Mutating a nanobody against a RelE/ParE family toxin

The target is a type II toxin-antitoxin system RelE/ParE family toxin from Pseudomonadota.

Target sequence: MPRVDLTHDADDDLEKIFDHLARFDAKNAAAKVREIHRELSVLAQSPMIGRPLSGDIRELLIGKRPHGYTARYRYTRGGIVLILSIRSQRQG

Starting nanobody, numbered sequentially along its chain: QVQLVESGGGLVQAEGSLRLSCLVSGDILDVYTLGWYRQAPGKQREFVARINSLGNTYYADSVRGRFTISKDNSKKTLYLQMGSLQPEDTAVYYCRLGIYRAYWGQGTQVTVSS

Backbone model:
Amino acid sequence: MPRVDLTHDADDDLEKIFDHLARFDAKNAAAKVREIHRELSVLAQSPMIGRPLSGDIRELLIGKRPHGYTARYRYTRGGIVLILSIRSQRQG
Amino acid sequence: QVQLVESGGGLVQAEGSLRLSCLVSGDILDVYTLGWYRQAPGKQREFVARINSLGNTYYADSVRGRFTISKDNSKKTLYLQMGSLQPEDTAVYYCRLGIYRAYWGQGTQVTVSS
């Protein structure tokens, strides 16, 4: 099964998401990040589940619009699932 | 409000081993990137090892194969297992939490004698 890895930018995105939410409720913020981790872990077994965007980049929707997130990732068969960014769907 | 407390430093002979610990206040180890940095006298602080929120690990070339970073979320503790220590590993070792809004510990001294 392919490994799921985060780029430095994606790590940064998650910390910003946590910090933004934690201003209101740190417990709920941590729960949201754990939800994102769980959804990303699905890609280890189903790396083609995200919809194709451009080239080898795919998009995974996490949670429900407009309060969810979008993960963009790169996957090539036999390769690593590399998470490139995590963005709020509200801007989207 | 985040507090980081390093421990486990000390004096060790060359080729020896040491395990550093960093106790983190709060249940946040699975949210942030965590890392170890070190600073020898008269030198700039340098990266040693990092573990991200998914558990992926990264090492400076100078320590790869000798050091292992890990964490235990239930104990709220980040670890650095240091093996095959050499005198050039002598430094104050710092725990770091976060990427863009980083928090630092006070540091723990590691001294490797020849």

All structures and binding outcomes here are computed predictions, not measurements.

Round 1 makes L54→S and N56→S in the binder's CDR2, and the result is probably far looser than the incumbent, the starting design. L54 packs against the target's strand residues V4 and L6 and helical H37, while N56 rests on the target's D5. Both serines instead hydrogen-bond to D5. These bonds seem a poor exchange for the leucine's nonpolar packing, though the paired mutations cannot be judged separately.

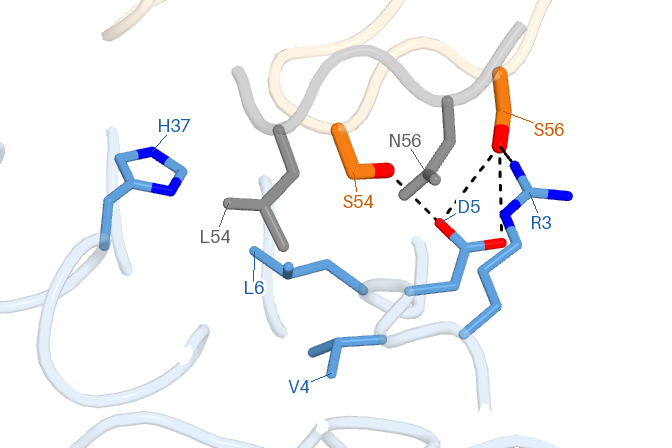
L54→S and N56→S near the target's V4, D5, L6 and H37, with old side chains gray, new ones orange and target residues blue. Dashes in these pictures mark polar contacts in a single prediction; the text goes by what most predictions agree on, which may be fewer bonds.

In round 2, Y58→N in CDR2 produces about the same predicted binding as the incumbent. The tyrosine hydrogen-bonds to the target's D5, whereas the shorter asparagine makes no lasting contact. The binder's N52 and L54 pick up contacts with D5, which may compensate. Y58 stays.

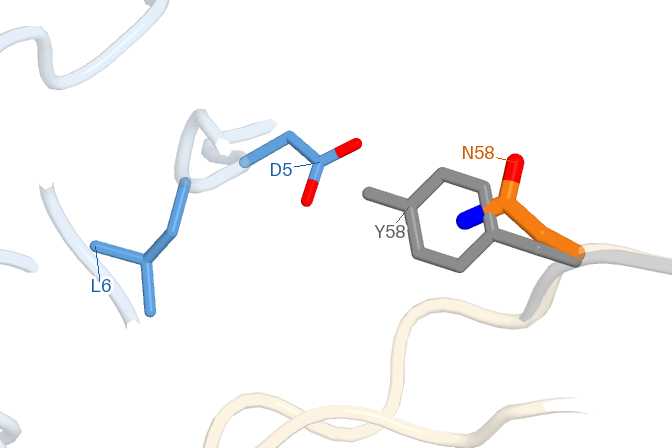
Y58→N with the target's D5 and L6.

For Y100→R in CDR3, round 3 predicts an increase in binding. The tyrosine packs against the target's K16. Arginine keeps that contact, adds packing and a salt bridge with the target's D12, and hydrogen-bonds through its backbone to E15. A long, positive side chain plausibly suits this acidic stretch of helix, despite the nearby lysine. This design becomes the incumbent.

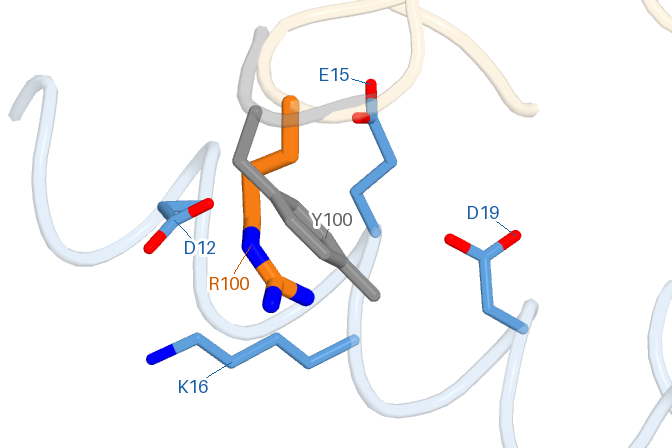
Y100→R with the target's D12, E15, K16 and D19.

In round 4, the binder bearing Y32→N, N52→Y and N56→R is predicted to engage the target more tightly than the incumbent does. In CDR1, position 32 gives up packing on the target's E15 and F18 and a hydrogen bond to D19, and now only grazes F18. In CDR2, Y52 loses the asparagine's hydrogen bond to the target's D11 but still packs there, and it both packs against and hydrogen-bonds to H8. R56 keeps the packing on the target's D5 and the bond to the L6 backbone, while dropping bonds to V4 and D5. The wider reach of Y52 may help, but no mutation is isolated. All three are carried forward.

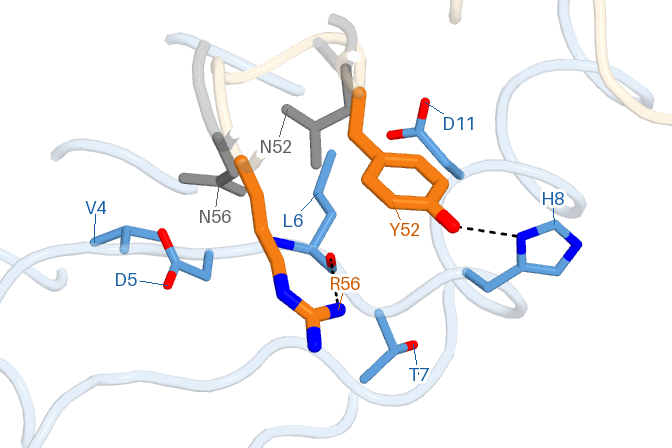
N56→R and N52→Y with the target's V4, D5, L6, H8 and D11.

Round 5 makes L29→F and V31→I in CDR1, giving a binder that is probably tighter than the incumbent. Position 29 has no consistent target contact with either side chain. V31 sits against the target's F18, A30, V33 and R34, and isoleucine extends that packing to H37. Better filling of this largely nonpolar patch is a reasonable explanation, although an indirect effect of F29 cannot be excluded. Both mutations join the incumbent.

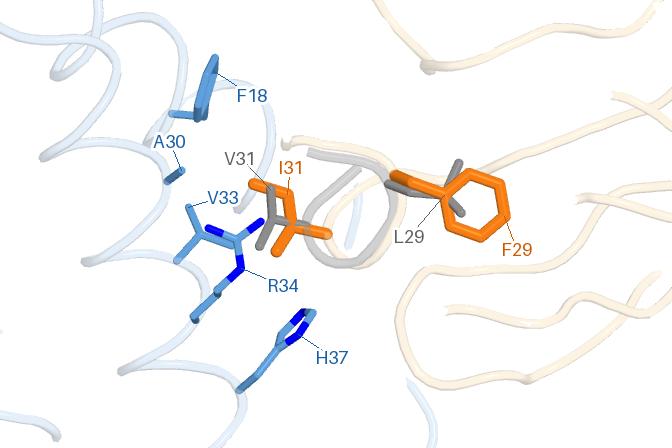
V31→I and L29→F with the target's F18, A30, V33, R34 and H37.

In round 6, I31→E produces much looser predicted binding than the incumbent. Glutamate forms a salt bridge with the target's R34 but loses the packing on F18 and A30. The binder's D27 and D30 also lose their own salt bridges to R34. The new charge apparently competes for a partner that is already engaged, while sitting on a surface better suited to hydrocarbon. I31 stays.

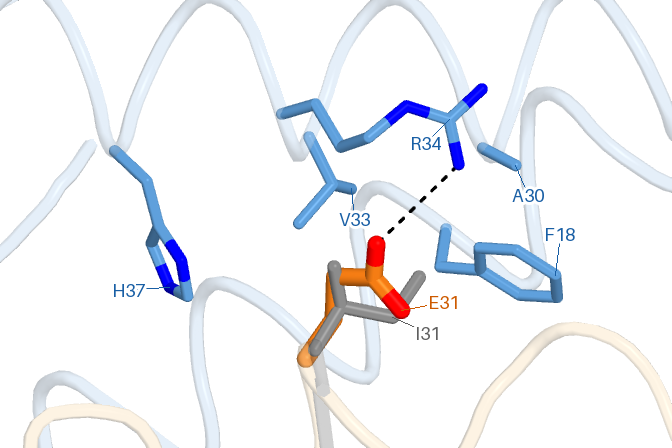
I31→E with the target's F18, A30, V33, R34 and H37.

For G98→F in CDR3, round 7 predicts a large decrease in binding. The glycine only brushes the target's E15, and with phenylalanine the complex cannot be modelled reliably, so there are no new contacts to interpret. There may be little room here, or the loop may need glycine's backbone freedom. G98 is retained.

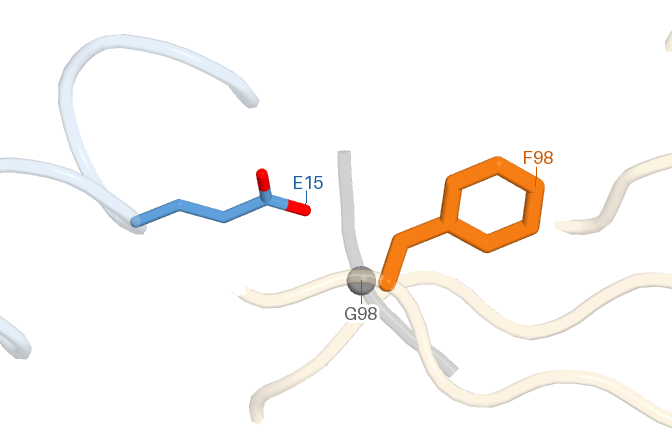
G98→F with the target's E15.

In round 8, the binder bearing Y52→N and I99→L is expected to engage the target less tightly than the incumbent does. N52 hydrogen-bonds to the target's D11 and L6 backbone but leaves H8. In CDR3, I99 packs on the target's H8, D11 and D12, and of these leucine keeps only D11. The binder's T33 and S53 also lose hydrogen bonds to D11. Both mutations uncover H8, so either could contribute, and neither is kept.

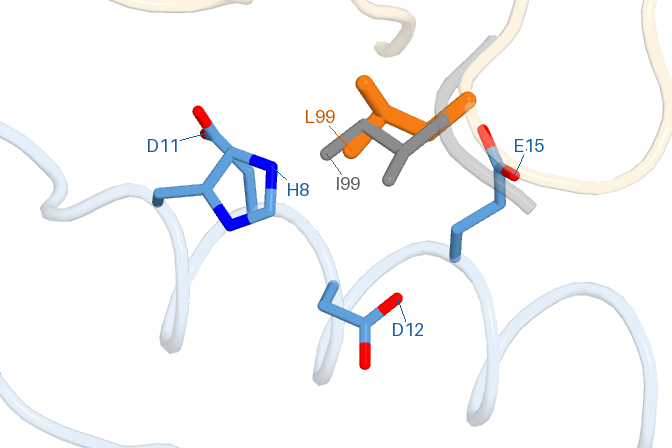
I99→L with the target's H8, D11, D12 and E15.

Round 9 combines D27→S, S53→Y and L54→T, and the result is probably far looser than the incumbent. In CDR1, serine preserves the backbone hydrogen bond to the target's R34 but cannot form the aspartate's salt bridge. In CDR2, Y53 packs on the target's L6 and H37 at the cost of the serine's hydrogen bonds to D11 and H37. T54 lies against D5, away from the leucine's place on L6 and H37. The loss cannot be assigned to one mutation, though it echoes round 1, where L54 also gives way to a small polar residue. The incumbent stands.

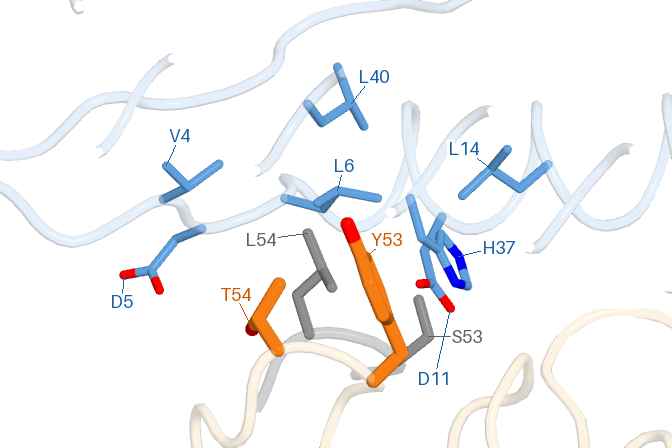
S53→Y and L54→T with the target's D5, L6, D11 and H37.

In round 10, D30→E with Y52→K produces much looser predicted binding than the incumbent. The longer acid at position 30 keeps its salt bridge to the target's R34. K52 gains a salt bridge to the target's D11 but abandons H8, and the binder's T33 and S53 again lose their bonds to D11. The contacts point toward position 52 without isolating it, suggesting that an opposite charge is no substitute for the ring's fit. Both mutations are discarded.

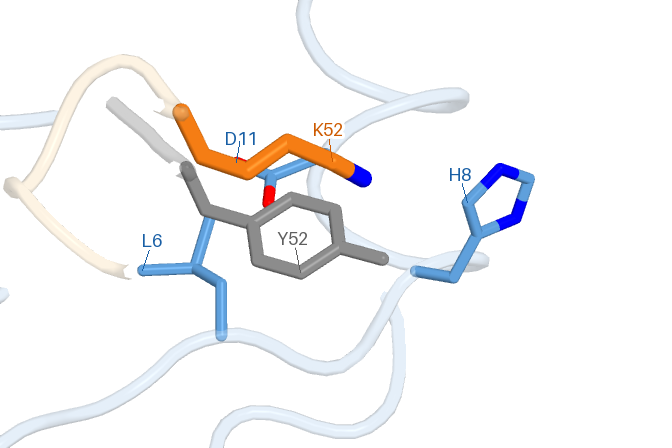
Y52→K with the target's L6, H8 and D11.

For R50→H in CDR2 together with I99→Q, round 11 predicts a decrease in binding. R50 only skims the target's H8, and histidine has no stable contact. Q99 replaces the isoleucine's packing on H8, D11 and D12 with hydrogen bonds to H8 and D11 and packing on E15. The binder's S53 loses its bonds to D11, and R101 its backbone bond to E15. Read alongside round 8, this hints that isoleucine's shape matters even among polar neighbors, though both rounds include a second mutation. The incumbent is unchanged.

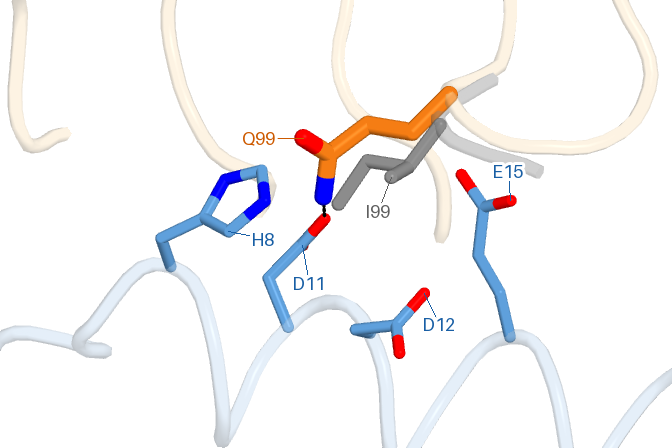
I99→Q with the target's H8, D11, D12 and E15.

In round 12, the binder bearing I28→F, N32→D and G98→D is predicted to engage the target far less tightly than the incumbent does. In CDR1, F28 keeps the packing on the target's F18 and adds A30, while D32 loses the asparagine's faint contacts with D11 and E15. D98, like glycine, only brushes E15. Elsewhere, the binder's D27 loses its salt bridge to R34, and S53 its bonds to D11. The added acids may be repelled by the acidic helix, or any side chain at 98 may disturb the loop, which would also fit round 7. None is carried forward.

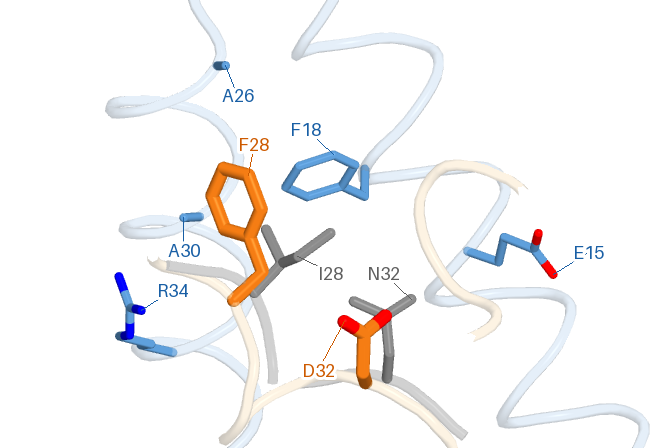
I28→F and N32→D with the target's E15, F18, A30 and R34.

Round 13 makes I31→V, I99→L and R100→W, giving a binder that is probably far looser than the incumbent. V31 no longer reaches the target's H37, and L99 shifts its packing from H8, D11 and D12 to E15. W100 lies against E15 and K16 but, like the original tyrosine, offers no salt bridge to D12. Each mutation gives up a contact, and their shares of the loss are unknown. The incumbent stands.

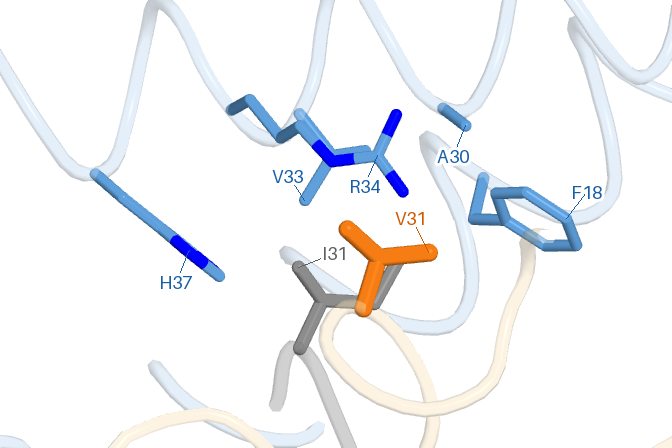
I31→V with the target's F18, A30, V33, R34 and H37.

In round 14, I31→T produces looser predicted binding than the incumbent. Threonine still packs on the target's V33 and R34 but loses F18, A30 and H37. It is branched like isoleucine, yet smaller and more polar. Together with the valine and glutamate variants, this suggests that the patch rewards a nonpolar side chain long enough to span it. I31 stays.

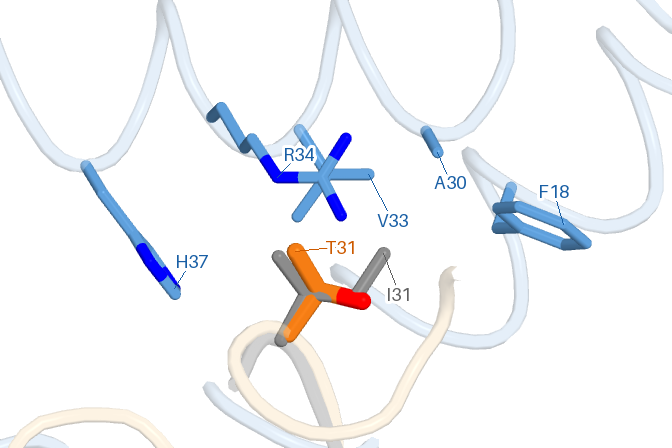
I31→T with the target's F18, A30, V33, R34 and H37.

For N32→S, round 15 predicts essentially no change in binding. The asparagine lies at the fringe of the target's D11 and E15, and serine makes no persistent contact. With so little to lose, this position appears to tolerate either small neutral residue. N32 is retained.

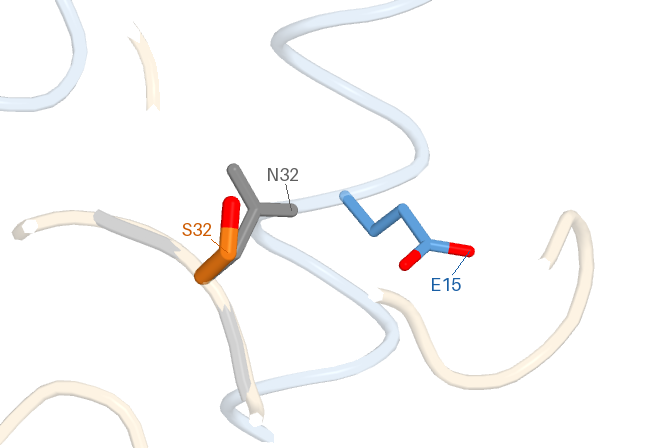
N32→S with the target's E15.

In round 16, the binder bearing I28→L is expected to engage the target about as tightly as the incumbent does. Both side chains pack against the target's F18, so this contact seems indifferent to where the chain branches. I28 stays.

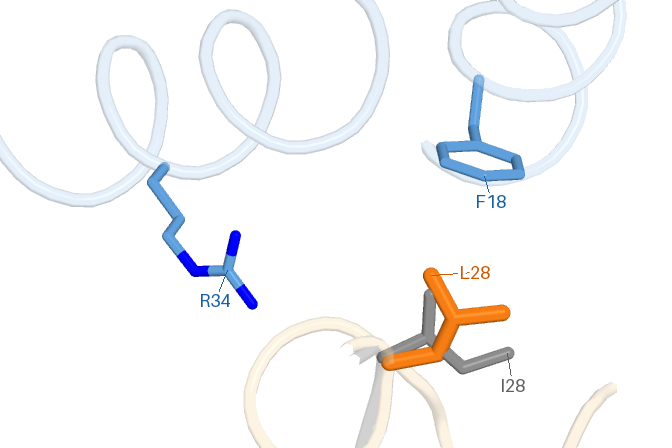
I28→L with the target's F18 and R34.

The best design overall is the incumbent from round 5, carrying L29→F, V31→I, Y32→N, N52→Y, N56→R and Y100→R. Its interface is modelled with confidence, and it is predicted to bind far more tightly than the starting nanobody.

Final sequence: QVQLVESGGGLVQAEGSLRLSCLVSGDIFDINTLGWYRQAPGKQREFVARIYSLGRTYYADSVRGRFTISKDNSKKTLYLQMGSLQPEDTAVYYCRLGIRRAYWGQGTQVTVSS

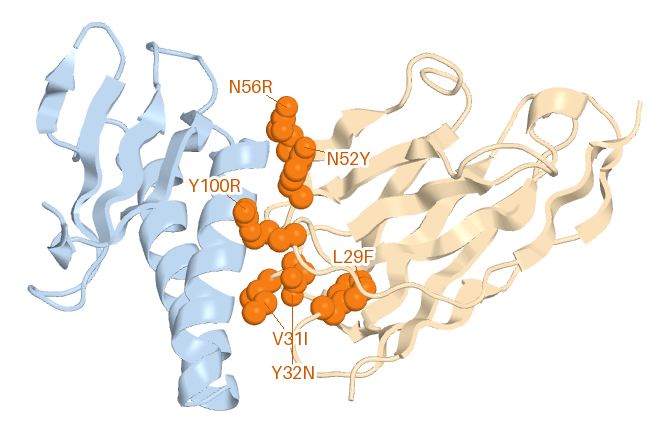
The final complex, with the target pale blue, the binder pale orange and side chains that differ from the start shown as orange spheres.

The predictions favor a binder that combines fitted packing with well-placed charges. The clearest preferences are isoleucine at binder position 31, spanning the target's F18, A30, V33, R34 and H37, and arginine at 100, pairing with the target's D12. Around these, the modelled interface uses the binder's acidic D27 and D30 to hold the target's R34, and its R101 to pair with D19. Rounds with combined mutations give more tentative support to the binder's aromatic Y52 and branched I99 over the target's H8 and D11, small polar S53 bonding to D11 and H37, and nonpolar L54 against L6 and H37.

Binder position 28 accepts leucine or isoleucine, 32 accepts serine or asparagine, and 58 tolerates asparagine in the starting design. The predictions argue against polar or acidic residues at 31, replacing the glycine at 98, and trading established packing for a new hydrogen bond or salt bridge.